Interviewer: The target is an acyl-CoA thioesterase from Amycolatopsis.

Target sequence: MPEPFVRNIPTRWTDFDANRHANNAVYLTYLEHLRDSFFIQAGIRRDSTVLASANLTFITAIPLDVTEVRGSLACVRVGRSSITTTEILAADGAPAMEATSVSVYVDEHGRPAPVPDHVRRQLDAYRIPVSTGEEHL

Starting minibinder: QANIMKKIKAAIAEPMEGATRAKANLVFPGNIVYVKIKATFKEDGETTIRTYDYAFEDKKGDDDWQLIALGVADNDDDVVFFLFDN

A model of the two together, with the target as the first chain:
């Protein structure tokens, strides 16, 4: 049964700017934390992935009074070496950011390597089907 | 890859300030990183979609990423490019 990976990420007072909202750069920090936590859970060594691309949608501001951001991550696809995930950051029960990230599993020399079978099995626990609506391949 | 993420975070902080919605695309091919930002601004009943195209380079491979180009365009206007020699 597929389930999203979930983490509550505490905000810090330094995350917020003079406009009383989290700085846009901090969203990336929350996403990094979420992905790092996920990869550790899946049995991936600290330095065994690199981010190859990301598409980010900034939906709404995170207000100063938010003390935790709920991060959720689902695995959409596992290729030979690539891991495609979707991420949602939510504040006050509403989405603040959505992302799609492609990470590449790498060997000790930083070159793409096959995702090990035991890692692939762990990733399957967080796998969700791709929507069949208007998507292409 | 930590140094380039600091550069990206700095790049998205100010240009998107005041936007009602924004999207960013990040691509990391080798020693060049591309960041495309589309930000929507609504002011006085007018909507402006501003696109920022950043290119960063690690010329020596030592994690010293430098901004080498920035393109800016509003809506369908011509892109204004800024080139940097570091």
């Amino acid at each position: 049964m597929p389930e999203p990976f979930v983490r509550n990420i505490p905000t810090r007072w330094t995350d917020f700017d003079a406009n009383r909202h989290a700085n846009n750069a901090v969203y990336l920090t929350y996403l990094e934390h979420l992905r790092d936590s996920f990869f550790i859970q899946a049995g991936i060594r600290r330095d065994s992935t690199v981010l190859a691309s990301a598409n980010l949608t900034f939906i709404t501001a995170i207000p100063l009074d938010v003390t935790e951001v709920r991060g959720s991550l689902a695995c959409v696809r596992v290729g030979r070496s690539s891991i495609t995930t979707t991420e949602i950051l939510a504040a006050d029960g509403a989405p603040a950011m959505e992302a799609t990230s492609v990470s590449v599993y790498v060997d000790e020399h930083g070159r793409p390597a096959p995702v090990p079978d035991h890692v692939r099995r762990q990733l399957d626990a967080y796998r969700i089907p791709v929507s069949t609506g208007e998507e292409h391949l | 890859q930590a140094n380039i993420m600091k550069k990206i975070k700095a790049a998205i902080a100010e240009p998107m300030e005041g936007a009602t919605r924004a999207k960013a695309n990040l691509v990391f091919p080798g020693n060049i990183v591309y960041v495309k930002i589309k930000a929507t601004f609504k002011e006085d009943g007018e909507t402006t979609i501003r696109t920022y195209d950043y290119a960063f380079e690690d010329k020596k491979g030592d994690d010293d990423w430098q901004l080498i180009a920035l393109g800016v365009a509003d809506n369908d206007d011509d892109v204004v490019f800024f080139l940097f020699d570091n």

All structures and effects here are computed, not measured, with each effect drawn from comparing predicted interfaces.

What do the binder swaps E17D, A24S and L26F do?

Designer: This mutant is predicted to bind much more weakly. Originally, binder E17 hydrogen-bonds to target N19, while strand residues A24 and L26 pair backbones with target L56 and A54 and pack against them. The mutant has no reliable placement, so the cause is unclear.

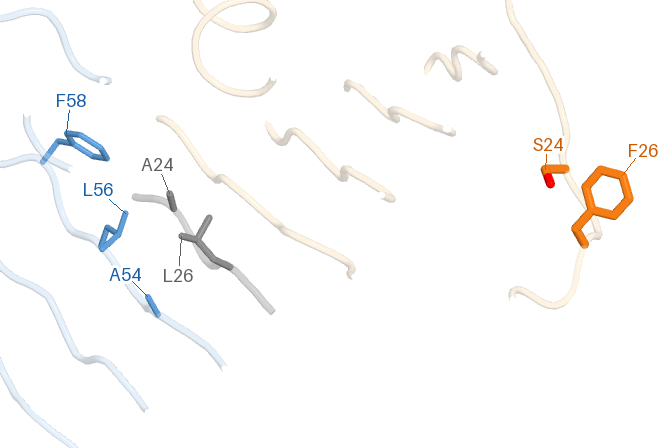
A24S and L26F overlaid on the earlier pose near target A54, L56 and F58, with old side chains gray, new ones orange and target residues blue. Here and below, any dashes link polar atoms that lie close in one sampled model; the text counts only contacts that most of the models share.

Interviewer: What about A22H with A24V?

Designer: Predicted binding is far weaker. Both strand positions keep their backbone bonds and packing, and V24 also reaches target F58, but binder M16 loses its contact there. The larger side chains may crowd that ring.

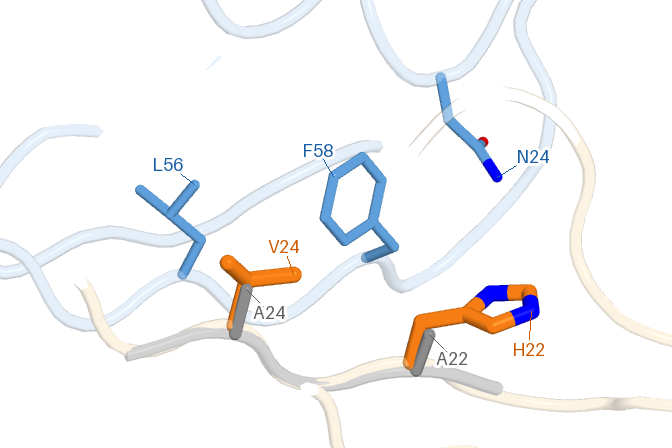
A24V and A22H with target N24, L56 and F58.

Interviewer: And Q1I, L26H and V27N?

Designer: Again, the prediction is much weaker binding, with no dependable pose. Isoleucine cannot offer a side-chain hydrogen bond to target L51's backbone as Q1 can, and histidine brings polarity where L26 packs on target A54. V27 only grazes the target. Any of these swaps could contribute.

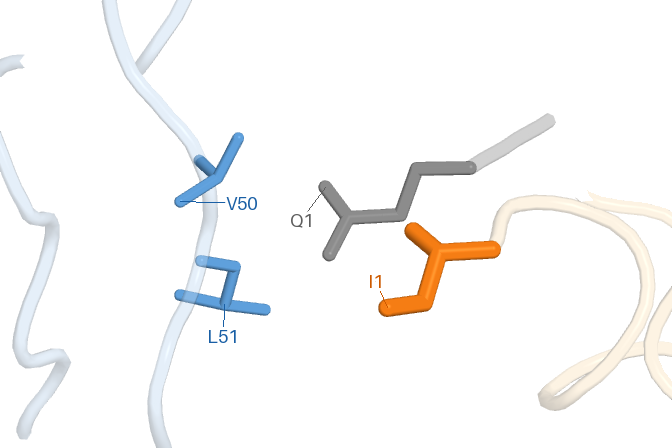
Q1I overlaid on the earlier pose beside target V50 and L51.

Interviewer: How does P15A with A24I fare?

Designer: It is predicted to bind more tightly and becomes the current lead. I24 keeps the backbone pairing and packing with target L56, offering a larger, strand-friendly hydrophobic side chain. Position 15 has no lasting target contact either way, but replacing proline may regularize the helix, and neighboring M16 gains a backbone hydrogen bond to target N24. Binder I12, E17 and A22 give up contacts with target A25, N19 and F58, respectively. Neither swap can be credited alone.

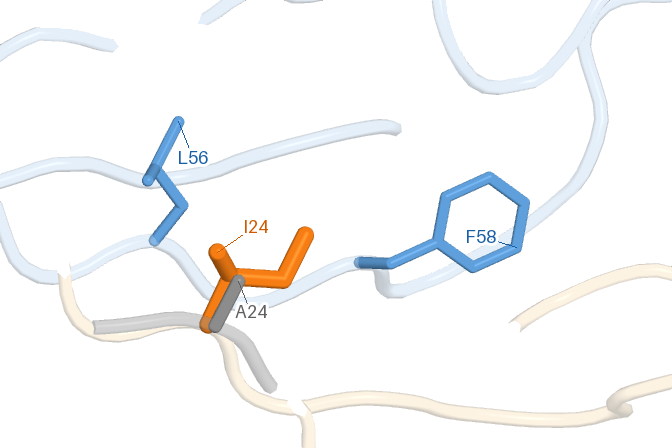
A24I beside target L56 and F58.

Interviewer: Building on that, what do I12L and E17P do?

Designer: They are predicted to weaken binding greatly. Helix position 12 moves from target N24 to A25 and L28, and position 17 loses its faint touch on N24. The strand also slips along its partner: binder T20 replaces A22 opposite target F58, and A22 replaces I24 opposite L56.

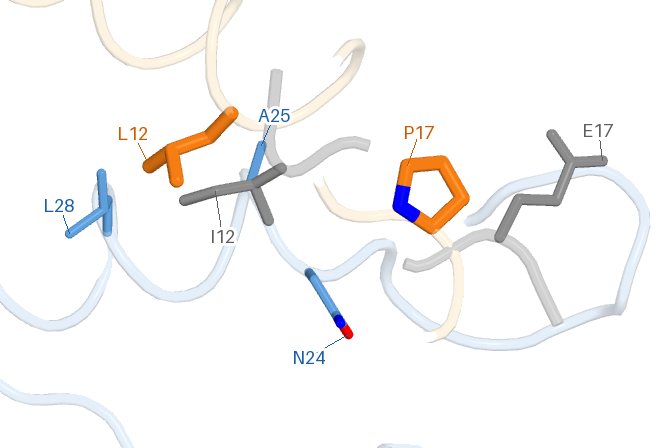
I12L and E17P with target N24, A25 and L28.

Interviewer: Suppose the current lead takes M16N, N25R and V27I.

Designer: Expect much weaker binding. N16 still rests against target N24 but lacks methionine's backbone bond there and its packing on F58, probably being too short and polar for the ring. R25 gives up asparagine's hydrogen bonds to target N55 and the A54 backbone. Position 27 stays peripheral.

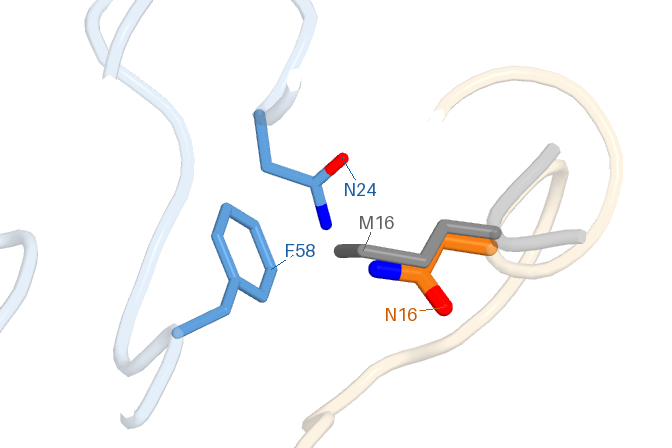
M16N beside target N24 and F58.

Interviewer: What happens with K9R, E17L and R21L?

Designer: The mutant is predicted to bind far more weakly. Binder K9 lies across target A25, L28 and T29, hydrogen-bonding to T29 and forming a salt bridge with E32. Arginine retains only the packing on A25 and L28, so positive charge alone seems insufficient. Positions 17 and 21 have little contact before or after, and binder M16 loses its bond to target N24.

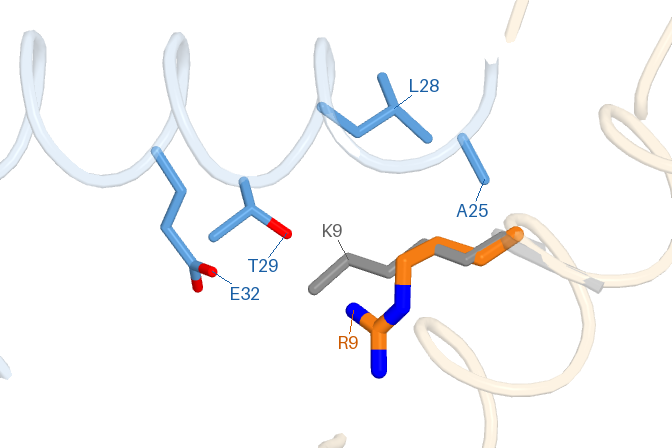
K9R with target A25, L28, T29 and E32.

Interviewer: And M5F, K9Y and F28M?

Designer: Modelled binding is weaker. Y9 preserves lysine's packing but loses the hydrogen bond and, being uncharged, the salt bridge. Helix position 5 switches from target L28 to L51. In the binder's loop, M28 keeps its backbone bond to target A52 and packs on L51, but no longer on A52.

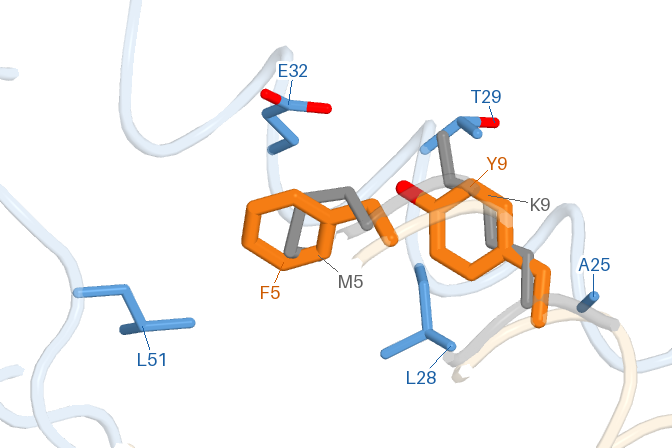
K9Y and M5F with target A25, L28, T29, E32 and L51.

Interviewer: What comes of K23D, L26M and F28W?

Designer: Binding is predicted to be much weaker, and the strand slips. M26 leaves target A54 and L56 for F28's former place at L51 and A52, while W28 only brushes L51. Tryptophan may be too bulky there. D23 gains a hydrogen bond to target N55, but binder K9 comes off target A25 and L28.

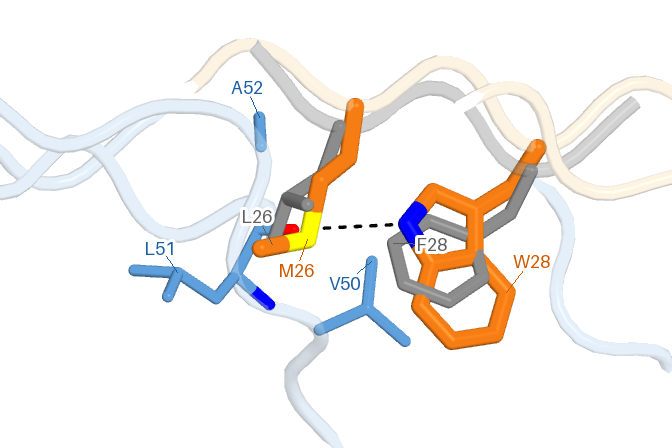
L26M and F28W near target V50, L51 and A52, with the old binder overlaid on the new pose.

Interviewer: How about M5F with I24L?

Designer: That pair is predicted to bind far more weakly. F5 again trades target L28 for L51. L24 keeps its hold on target L56 and adds F58, yet binder K9 loses its salt bridge and M16 its backbone bond. Either swap might disturb how the helix sits.

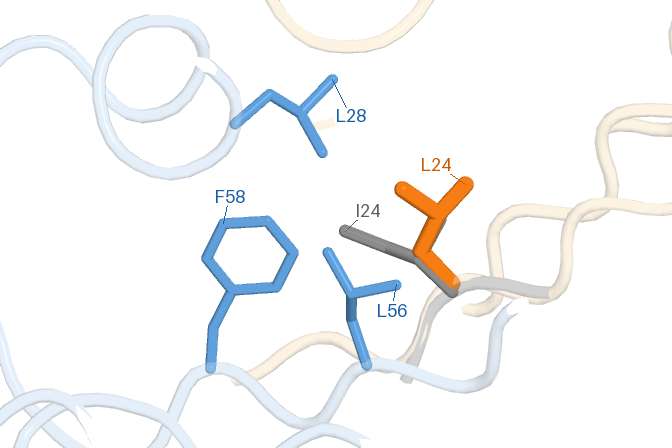
I24L with target L28, L56 and F58.

Interviewer: And M16F with F28I?

Designer: Much weaker binding is predicted, with no trustworthy pose. These positions hold opposite ends of the interface, M16 at target N24 and F58, and F28 at L51 and A52. Both replacements are hydrophobic, so shape may be the difficulty.

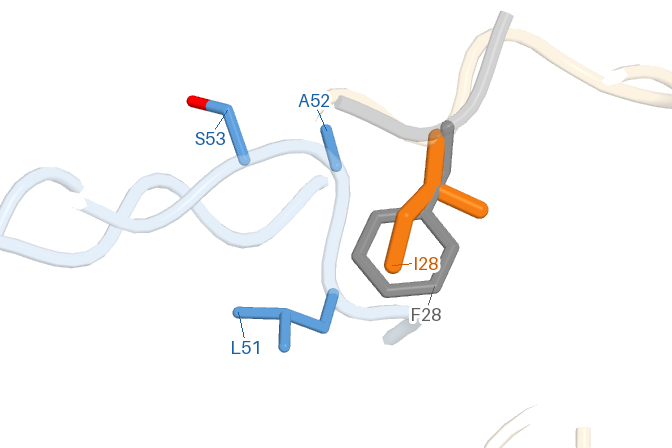
F28I beside target L51, A52 and S53.

Interviewer: What if F28I comes with K9F and I24F?

Designer: This too is expected to bind much more weakly. F9 packs on target E32 and L51 without lysine's polar bonds. The strand shifts, so F24 pairs with target A54 instead of L56, and I28 leaves L51 and A52, merely skimming V50.

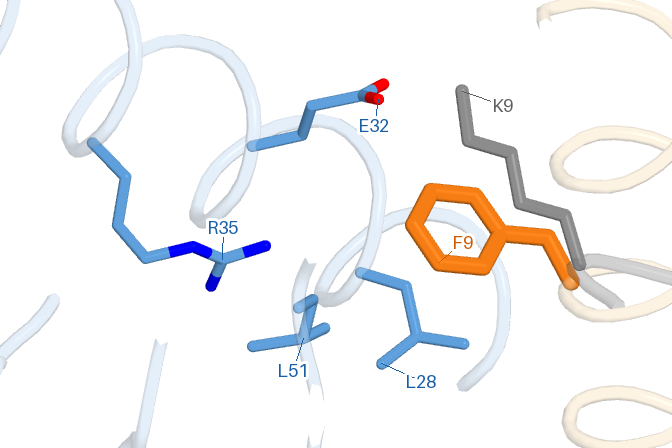
K9F near target L28, E32, R35 and L51, with the old binder overlaid on the new pose.

Interviewer: What do A22R and V27S give?

Designer: A large drop in predicted binding, and no convincing placement. V27 hardly meets the target, whereas A22 pairs backbones with target F58. Arginine may be too large there, or serine may support the strand less well than valine.

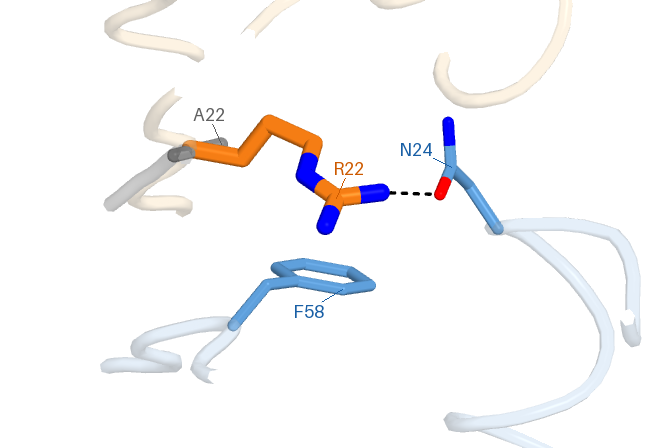
A22R beside target N24 and F58.

Interviewer: And E17Y, L26I and F28L?

Designer: This mutant is predicted to bind more tightly, making it the current lead. I26 keeps its backbone bond and packing with target A54 but lets go of L56. Binder L28 preserves phenylalanine's contacts with target L51 and A52, so a ring seems unnecessary. Y17 only skims target D17, N19 and N24, and binder N25 loses its bond to the A54 backbone. The contacts don't explain the gain, though isoleucine's preference for strands might help.

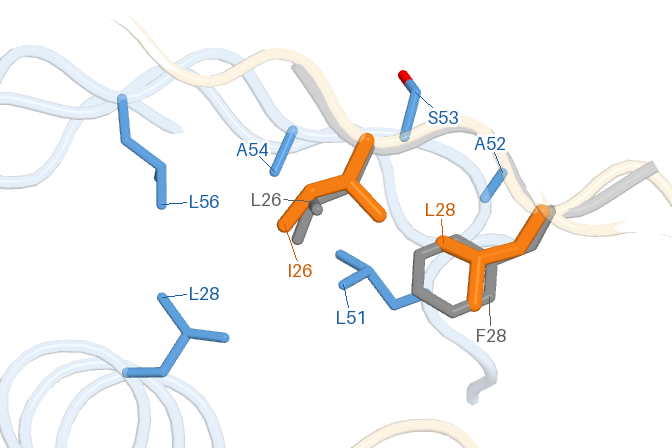
L26I and F28L with target L28, L51, A52, S53, A54 and L56.

Interviewer: From there, what do N25R and L28R do?

Designer: The prediction is weaker binding. R25 drops the hydrogen bond to target N55. R28 packs on target V50 and bonds to the L51 backbone, but abandons leucine's packing on L51 and A52 and its pairing with A52. Binder Q1 also loses its bond to L51. A charged side chain probably suits this nonpolar patch poorly.

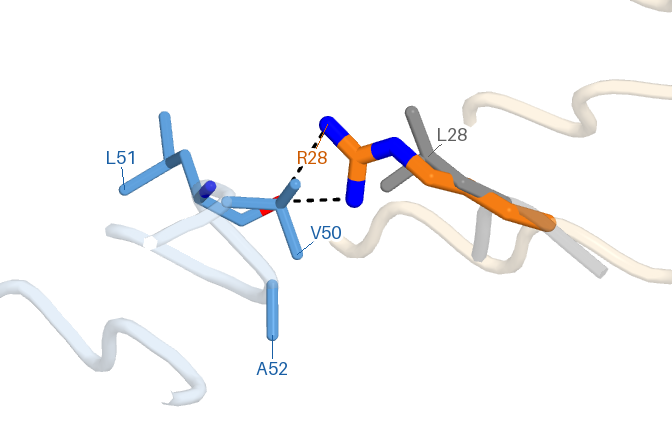
L28R near target V50, L51 and A52, with the old binder overlaid on the new pose.

Interviewer: How do M5S, I8L and A22S fare?

Designer: They are predicted to weaken binding sharply, leaving the pose uncertain. In the current lead, M5 packs on target L28 and L51, I8 grazes L28, and A22 pairs with F58. Small, polar serine is unlikely to cover those leucines as methionine does, though the other swaps may matter too.

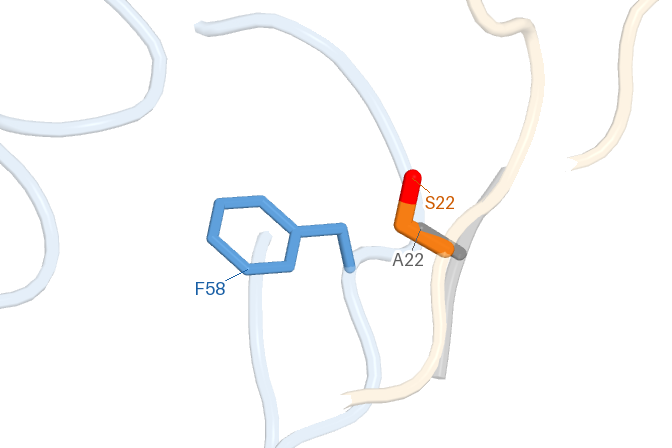
A22S beside target F58.

Interviewer: What about M5V with R21N?

Designer: Computed binding is far weaker. V5 makes no lasting contact, presumably lacking methionine's reach, and binder Q1 loses its bond to target L51. Position 21 goes from brushing target F58 and I59 to hydrogen-bonding with T57 and the L56 backbone, which apparently does not compensate.

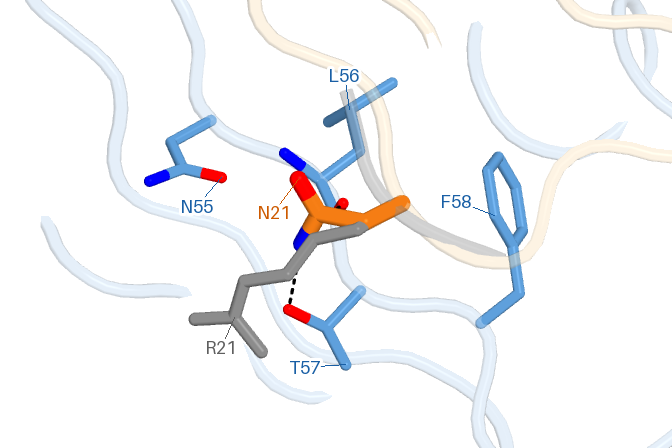
R21N near target N55, L56, T57 and F58, with the old binder overlaid on the new pose.

Interviewer: And Q1I, A22L and K23Q?

Designer: This mutant is predicted to bind much more weakly. I1 loses the bond to target L51, and the strand slips: L22 packs on target F58 but pairs with L56, while position 23 remains marginal. Binder M5 comes off target L28, and M16 off N24. Leucine may not fit where alanine sits.

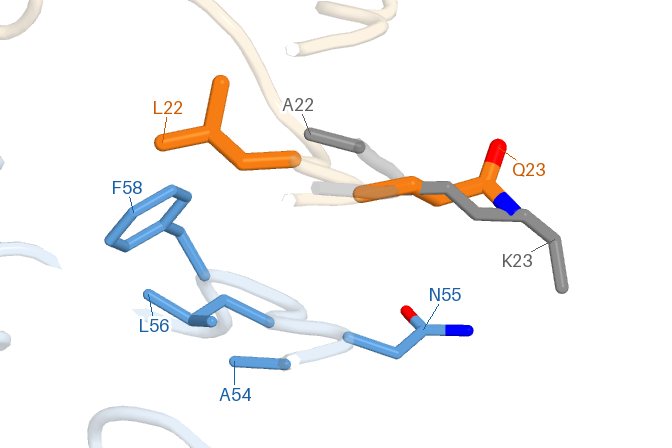
A22L and K23Q near target A54, N55, L56 and F58, with the old binder overlaid on the new pose.

Interviewer: Which design comes out best?

Designer: The one carrying P15A, E17Y, A24I, L26I and F28L. It is predicted to bind much more tightly than the start, with a confidently modelled interface.

Final sequence: QANIMKKIKAAIAEAMYGATRAKINIVLPGNIVYVKIKATFKEDGETTIRTYDYAFEDKKGDDDWQLIALGVADNDDDVVFFLFDN

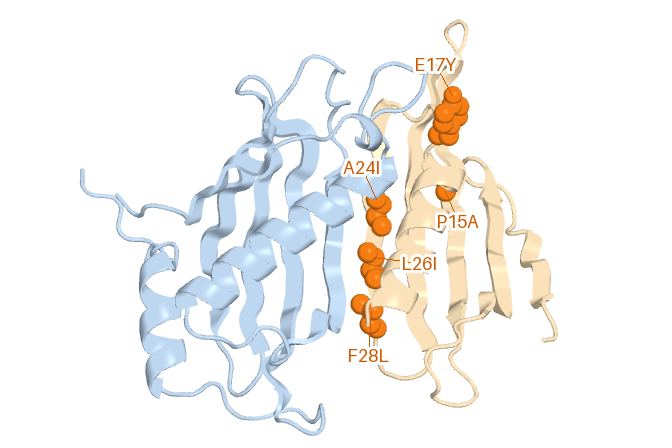
The final complex, with the target pale blue, the binder pale orange and changed side chains as orange spheres.

Interviewer: What does this target want from a binder?

Designer: The predictions favor a strand and adjoining loop paired along the target's exposed strand, with binder positions 22, 24, 26 and 28 opposite target F58, L56, A54 and A52. They favor alanine at 22, isoleucine at 24 and 26, leucine at 28, and asparagine at 25 to hydrogen-bond with target N55.

On the binder's helix, they favor long, flexible methionines at 5, for target L28 and L51, and at 16, for N24 and F58. Between them, I12 packs on target N24 and L28, and K9 combines packing with polar bonds to T29 and E32. At the binder's tip, Q1 bonds to the target's L51 backbone.

Because the swaps come in groups, individual preferences are inferences. Still, the predictions argue against replacing K9 or A22, shortening those methionines, putting rings at 24 or 26, placing charge at 28, or letting the strand slip, even when that brings new contacts.